Recognition of a helix-turn-helix protein by an antibody Fv

An arginine projects from a helix of the target and meets both chains of the starting antibody. The target is a helix-turn-helix domain-containing protein from Lactobacillaceae. All structures here are predicted, and every effect on binding is computed from them rather than measured.

Target sequence: MFGEEILNGKQLREHLGISTTLMYRLIENGLPYHRLTCTGKKYYIVSEVDEWLRKAGYHQQKVWTK

Starting Fv: VH: QVQLQESGAELMKPGASVKLSCKTSGYTFTSYDMEWLKQRPGHGLEWVGEIYPGLNLIKYNEKFKGRATFTADTSSNMAYMQLSSLTTEDSAIYYCARGSQLGPGPFDYWGQGTSVTVSS VL: DIVMTQSPSSLSVSAGEKVTLSCKSSQSLYDIDEDDDMLAWYQQKPGQAPKLLIYGASTRASGVPDRFTGSGSGTDFTLTISSVQAEDLAVYYCQNSGGTTYTFGAGTKLELK

Predicted structure:
């Protein structure tokens, strides 16, 4: 259905239980995000993030399990 | 009661390597960044880099890349920094510190510091 | 790297006086995604590790007395101590606490007359 959960950076960080530092490191390593403009805020589609974490091998860490 | 206990003072010769330790307790070691810092009189504080033990994700300050190596032992809650090819410029107090999760990422708990002296 | 410039380098004041410490960054510390200025202040007393005072430019860390106030935004930041106490003798550092590389100012040493 339309169940794509969309989060801003703070919401994603809280959802994953991670620091701001780790969030930026994940972005540097290819964490997917979207922007409406080239200088705008990042937003994250939770299903894309979950898939990326799985493909990158991070899904095995207990900190990521829902 | 979050605690970070650093290893004791080190006297080193130029060209040697040193391995400093940071034993943690009172929090979930794998869920927080561990930061390493250098403090030298007249040069203030410098960030050496960080490790996220839960993912073994490491970033070095470019100034220390190739000489600093971070490791973590999640079974003992120990973080380590090895610094190689020492010079007298490496004489400093080195801190481990925990990265905060409660907002924009400052360092909320610090070890007591380890003095490293490099002299010929 | 973002250069952090603190002034003055040292300051001598009487107990009970209000003091203002300056920190300026070479580029804006505003993070649009966090909607906050990524600036922290630390207090370091002689022989001790730094202690976090302020994060997000203006939020006091737990246990920090109300006399410590962080303010400013963008590139210009201020730490104010409304009534200096003897235990406030220390070096104060500001820190770029955001982004990819952390940098510190050179510190301001606060002394009592």
């Amino acid at each position: 259905m339309f169940g794509e959960e969309i989060l801003n950076g703070k919401q994603l960080r809280e959802h994953l239980g991670i620091s701001t530092t780790l969030m930026y490191r994940l972005i540097e390593n290819g964490l997917p995000y979207h922007r409406l403009t080239c200088t705008g805020k990042k937003y994250y589609i939770v299903s894309e993030v979950d898939e990326w974490l799985r493909k990158a091998g991070y899904h095995q860490q207990k900190v990521w399990t829902k | 009661q979050v605690q970070l206990q650093e290893s004791g003072a080190e006297l080193m010769k130029p060209g040697a390597s040193v391995k400093l330790s940071c034993k943690t307790s009172g929090y979930t070691f794998t869920s927080y960044d561990m930061e390493w810092l250098k403090q030298r009189p007249g040069h203030g504080l410098e960030w050496v880099g960080e490790i996220y033990p839960g993912l073994n994700l490491i970033k070095y300050n470019e100034k220390f890349k190739g000489r600093a190596t971070f490791t973590a032992d999640t079974s003992s809650n120990m973080a380590y920094m090895q610094l190689s090819s020492l010079t007298t410029e490496d004489s400093a107090i080195y801190y481990c510190a925990r990265g905060s999760q409660l907002g924009p990422g400052p360092f909320d708990y610090w070890g007591q510091g380890t003095s490293v002296t490099v002299s010929s | 790297d973002i250069v952090m410039t603190q002034s003055p380098s040292s300051l001598s004041v009487s107990a009970g006086e209000k003091v203002t410490l300056s920190c300026k960054s070479s580029q804006s510390l505003y993070d649009i995604d966090e909607d906050d200025d990524m600036l922290a202040w630390y207090q370091q007393k002689p022989g001790q590790a730094p202690k976090l005072l302020i994060y997000g430019a203006s939020t006091r860390a737990s246990g920090v007395p109300d006399r410590f106030t962080g303010s400013g935004s963008g590139t210009d930041f201020t730490l104010t101590i409304s009534s200096v106490q003897a235990e406030d003798l220390a070096v104060y550092y500001c820190q770029n606490s955001g982004g990819t590389t952390y940098t510190f100012g050179a510190g301001t040493k606060l002394e009592l007359k």

Binder residues carry the prefix HC (heavy chain) or LC (light chain), and unprefixed residues, such as that arginine, R25, are the target's. Numbering is sequential along each chain and follows no antibody scheme. Each variant is made from, and compared with, the best design so far, called the working design.

The first variant, HC P104N, replaces a CDR-H3 proline that only grazes T20. The edit is predicted to be neutral and is not kept. Asparagine grazes T20 too, suggesting that neither side chain contributes much.

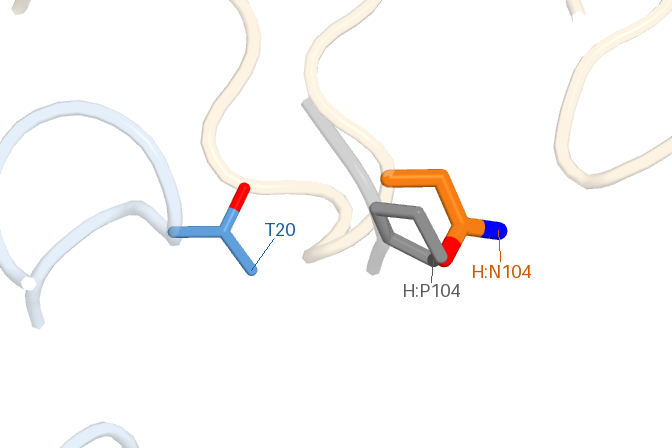
HC P104N beside T20, with the old side chain gray, the new one orange and the target blue. The close-ups each come from a single predicted structure, whose polar contacts are dashed; the text goes by what most predictions agree on, which may be fewer bonds.

HC P104L changes the same proline, together with LC I32M, at a CDR-L1 isoleucine resting on K41. This variant ranks lower. Methionine still meets K41 and leucine brushes R13, but the binder shifts and HC E50 loses its salt bridge to R25, a plausible source of the penalty.

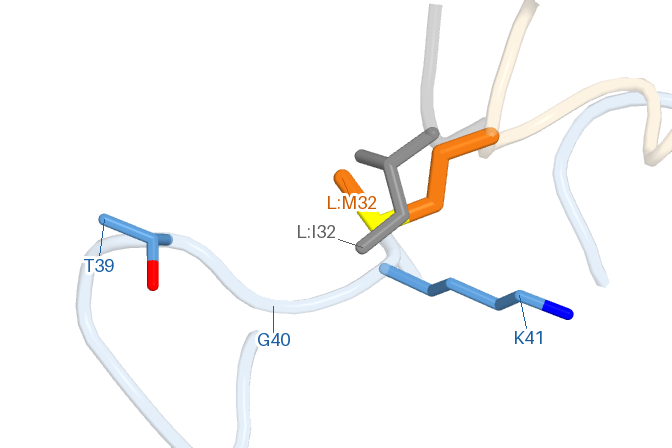
LC I32M with target T39, G40 and K41.

HC L55S shortens a CDR-H2 leucine lying against L22, Y58, Q61 and W64, while HC G103S alters a CDR-H3 glycine whose backbone hydrogen-bonds to T20. The calculation strongly disfavors the pair. Neither serine makes a firm contact, the pose moves, and HC K59 leaves R25 and E28. A small polar group probably cannot cover the largely nonpolar patch as leucine does, though either edit may contribute.

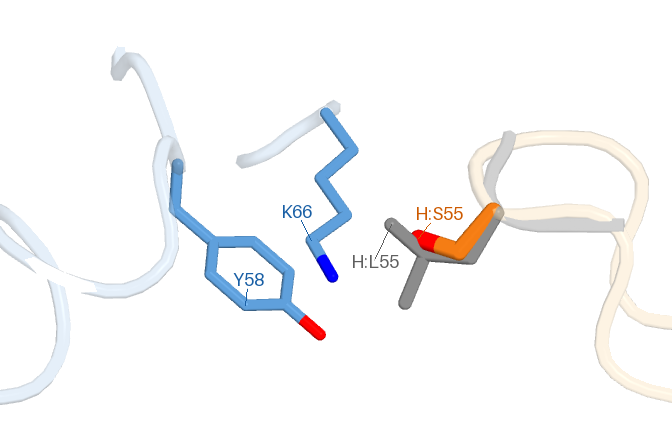
HC L55S with target Y58 and K66, the old binder overlaid on the new pose.

HC K59Y removes a CDR-H2 lysine that lies against R25, despite their like charges, and forms a salt bridge with E28. It comes with LC T100D in CDR-L3, where threonine touches E28 and hydrogen-bonds to R25 through its backbone. The variant ranks far lower. No reliable pose emerges, so one can only infer that removing the partner of E28 and adding an acid nearby is electrostatically costly.

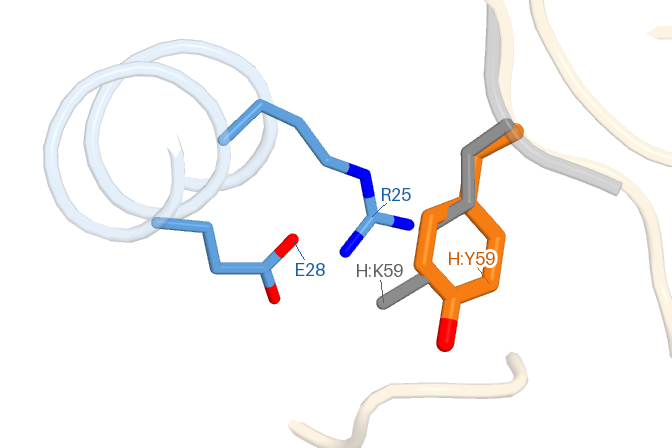
HC K59Y with target R25 and E28.

Another variant combines HC E50Q, at the CDR-H2 glutamate paired with R25, HC L55Y on the nonpolar patch, LC I32L against K41, and LC D33E, at an aspartate engaging both the charge and the backbone of K42. It is predicted to be deleterious. Tyrosine covers the patch and leucine retains K41, but the salt bridges to R25, K42 and E28 disappear. Glutamine still hydrogen-bonds to R25, and the longer acid to the backbones of G9 and K42, which apparently does not replace the lost ion pairs.

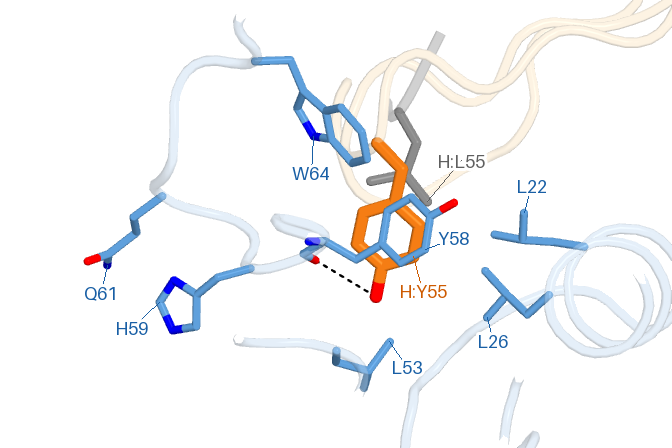
HC L55Y among target L22, L26, Y58 and W64.

In CDR-L3, LC T100S trims the threonine beside R25 and E28, and LC Y102F removes the hydroxyl from a tyrosine hydrogen-bonded to T21. The calculation favors this variant, which becomes the working design. Serine touches its neighbors only lightly, while phenylalanine rests against T21. Threonine offers a methyl group as well as a hydroxyl, so a nonpolar partner may suit it, but the two edits cannot be separated.

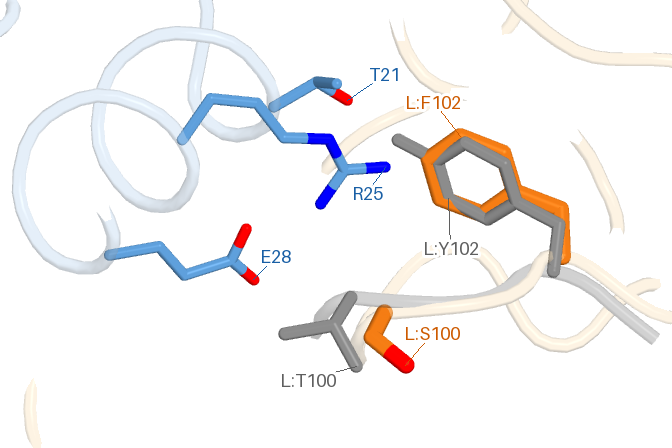
LC Y102F and LC T100S with target T21, R25 and E28.

HC G54Y and LC G99Y put rings on glycines, the former out of contact and the latter just reaching R25. With them come HC K59L, at the partner of E28, and HC Q101K, at a glutamine touching S19 and the G17 backbone. The set is predicted to be strongly deleterious. The tyrosines find Q61 and Y24, and the new lysine reaches R13 and G17, but leucine scarcely meets R25 and cannot pair with E28. That loss may outweigh the additions.

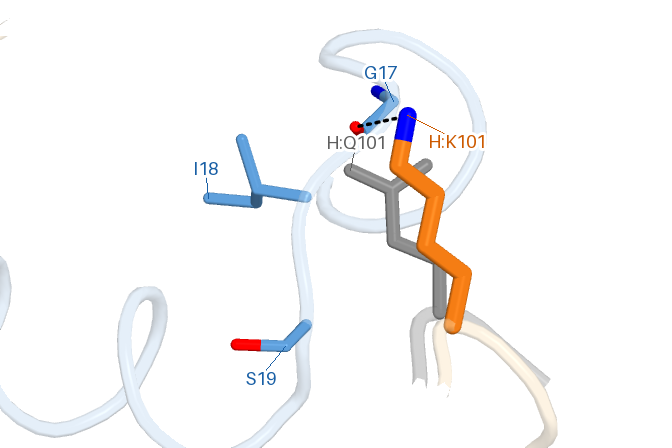
HC Q101K with target G17, I18 and S19.

LC M38F, made alone, replaces a CDR-L1 methionine in contact with T20. It ranks higher and joins the working design. Phenylalanine keeps that contact, and nearby LC E34 now packs against R13. A rigid ring plausibly fits the helix surface, or supports the loop, better than a flexible chain.

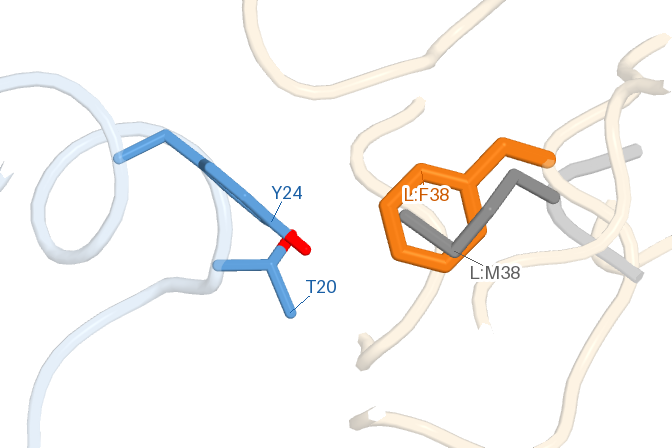
LC M38F with target T20 and Y24.

HC D33F replaces a CDR-H1 aspartate that hydrogen-bonds to S19 and touches T21, and HC Y52F edits a CDR-H2 ring lying on L22 and V63. The ranking hardly moves, so the working design stands. HC F33 spans T21, L22 and R25, and HC F52 retains L22. The wider packing may be offset by lost hydrogen bonds to S19 and from the LC S100 backbone to R25.

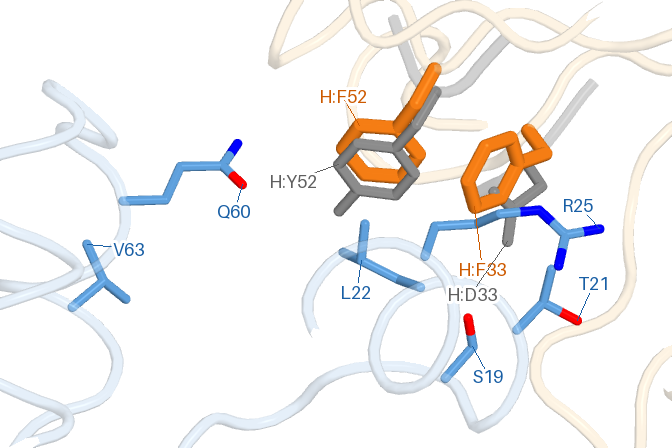
HC D33F and HC Y52F with target S19, T21, L22, R25 and V63.

HC L55Y returns, at a leucine now resting on Y58, alongside HC S31Q, at a serine with no lasting contact, HC G103H, at the glycine bonded to T20, and HC G105H, at one skimming T20 and T21. The combination is disfavored by the calculation. Tyrosine spreads over L22, L26, Y58 and H59, the histidines hydrogen-bond to R13 and T21, and glutamine stays free. Although the T20 bond and the LC E34 contact with K10 are lost, the contacts do not clearly explain the decline.

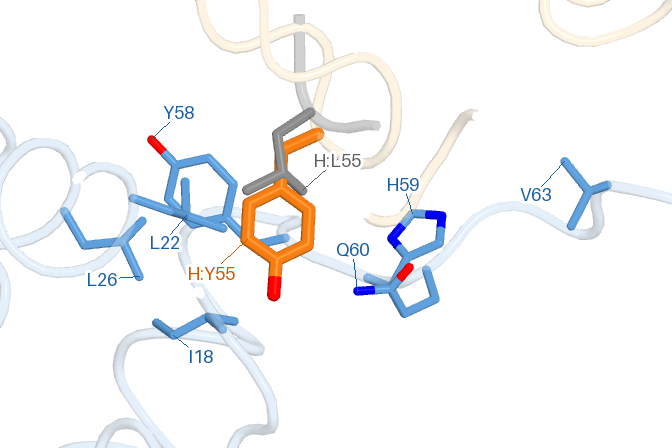
HC L55Y among target L22, L26, Y58 and H59.

HC K59W and LC G99E both alter neighbors of R25: the lysine that bridges to E28, and a glycine whose backbone hydrogen-bonds to the arginine. This variant ranks much lower. In a displaced pose, tryptophan lies against R25, but glutamate forms no salt bridge with it. Giving up both the E28 pairing and the backbone bond is the likely cost.

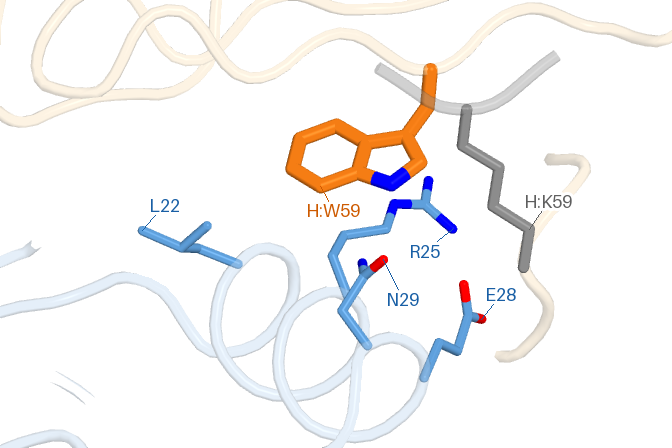
HC K59W with target L22, R25, E28 and N29.

LC D33Y and LC E34Y replace the CDR-L1 acids paired with K42 and R13. They accompany HC Y52L, at the ring on L22 and V63, and HC G103Q, at the glycine bonded to T20. The calculation disfavors the variant heavily. The binder cannot be placed with confidence, so its new contacts are unknown, though removing acids opposite a basic surface is a reasonable suspect.

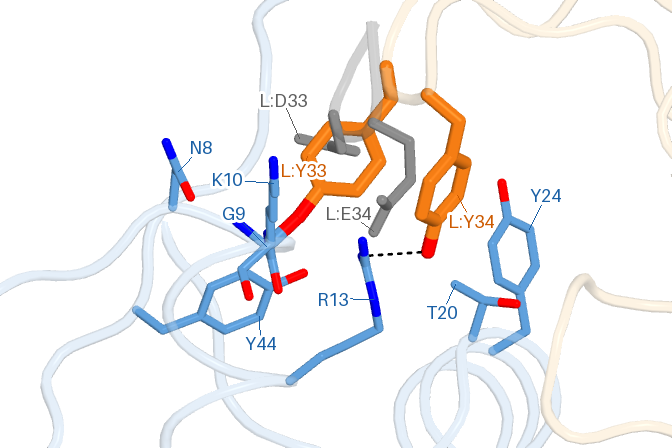
LC E34Y and LC D33Y with target K10, R13, T20 and Y24.

Tyrosines also enter through HC L102Y, at a leucine without a stable contact, HC G103Y beside T20, and LC I32Y beside K41, while LC G99L enlarges the glycine bonded to R25. The predicted effect is strongly deleterious. The HC tyrosines hardly reach the target, LC Y32 meets T39 and K41, and LC L99 adds Y24 while keeping its backbone bond. LC E34, however, loses its packing against K10, R13 and T20, so the added bulk may unseat CDR-L1.

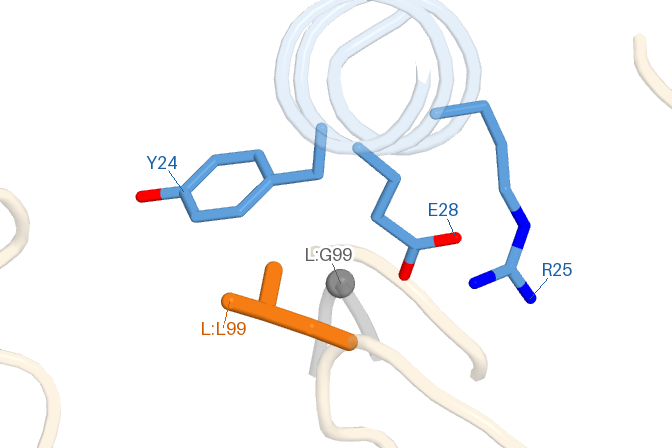
LC G99L with target Y24, R25 and E28.

HC E50Q again neutralizes the partner of R25, now with HC Y52Q at the ring on L22 and V63, HC G54N at a glycine grazing V63, and LC F102L at the ring on T21. The variant ranks far lower. The binder repositions, with both glutamines against L22, asparagine bonded through its backbone to Q60, and leucine almost clear of T21. Losing the salt bridge and both rings probably removes features that hold the binder in register.

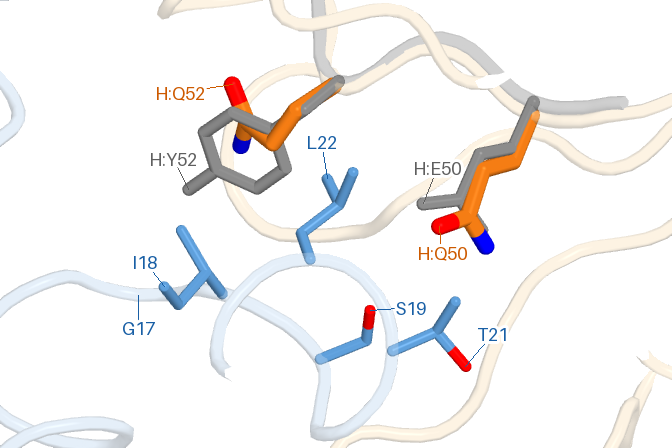
HC Y52Q and HC E50Q with target S19, T21 and L22, the old binder overlaid on the new pose.

HC D33F next appears alone, at the aspartate contacting S19 and T21. It is predicted to be neutral and is not retained. The ring again spans T21, L22 and R25, while the backbones of LC G99 and LC S100 release R25, apparently an even trade of hydrogen bonds for packing. The similar result with HC Y52F included suggests that the hydroxyl of HC Y52 matters little.

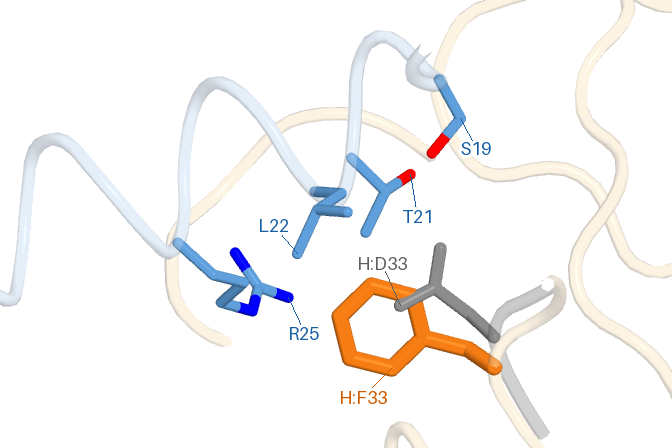
HC D33F with target S19, T21, L22 and R25.

The same HC D33F edit is then combined with HC G103P, at the glycine bonded to T20, and with HC P106G and LC D35E, at residues lacking a steady hold on the target. This variant is predicted to be beneficial, and all its edits are kept. Phenylalanine packs as before, HC P103 meets R13, and HC G106 stays out of contact. LC E35, a methylene longer than aspartate, forms salt bridges with K10 and K41. Since HC D33F alone is neutral, the gain appears to need the new ion pairs, a reshaped CDR-H3 or both, but no single edit can be credited.

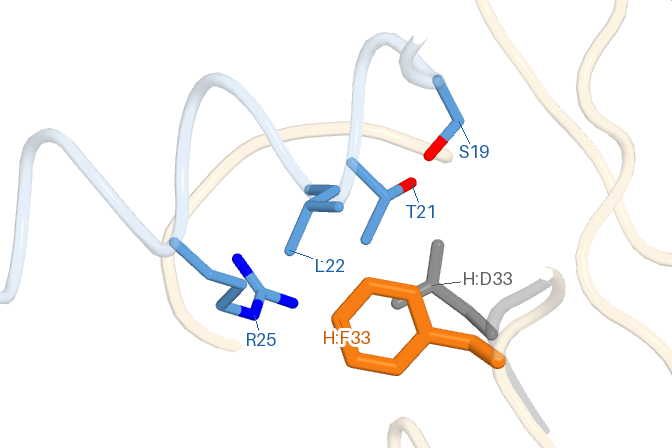
HC D33F shown beside target S19, T21, L22 and R25.

This last variant is the best overall, ranking far higher than the start, with a confidently predicted interface. It carries HC D33F, HC G103P, HC P106G, LC D35E, LC M38F, LC T100S and LC Y102F.

Final Fv: VH: QVQLQESGAELMKPGASVKLSCKTSGYTFTSYFMEWLKQRPGHGLEWVGEIYPGLNLIKYNEKFKGRATFTADTSSNMAYMQLSSLTTEDSAIYYCARGSQLPPGGFDYWGQGTSVTVSS VL: DIVMTQSPSSLSVSAGEKVTLSCKSSQSLYDIDEEDDFLAWYQQKPGQAPKLLIYGASTRASGVPDRFTGSGSGTDFTLTISSVQAEDLAVYYCQNSGGSTFTFGAGTKLELK

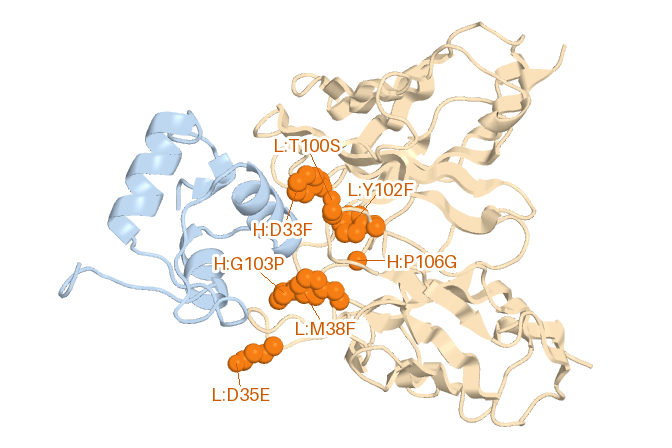
The final complex, with the target pale blue, the binder pale orange and side chains that differ from the start as orange spheres.

The predictions favor a binder that matches this target's charges. At the center, that means an acid at HC 50 for R25, lysine at HC 59 for E28, and glycine at LC 99 offering its backbone to R25. In CDR-L1, it means aspartate at LC 33 for K42, glutamate at LC 34 for R13, and glutamate at LC 35 for K10 and K41, where length seems to matter along with charge. The favored packing comes from phenylalanine at LC 38 against T20 and Y24, a ring at HC 52 on L22, and leucine at HC 55 on L22 and Y58. HC 33 accepts aspartate or phenylalanine, and proline is accommodated at HC 103.

The calculation disfavors variants that neutralize the paired acids, replace HC K59 or HC L55, or load the interface glycines with bulky side chains, although each warning rests on edits made in combination. On this surface, added contact is seldom predicted to repay a broken salt bridge.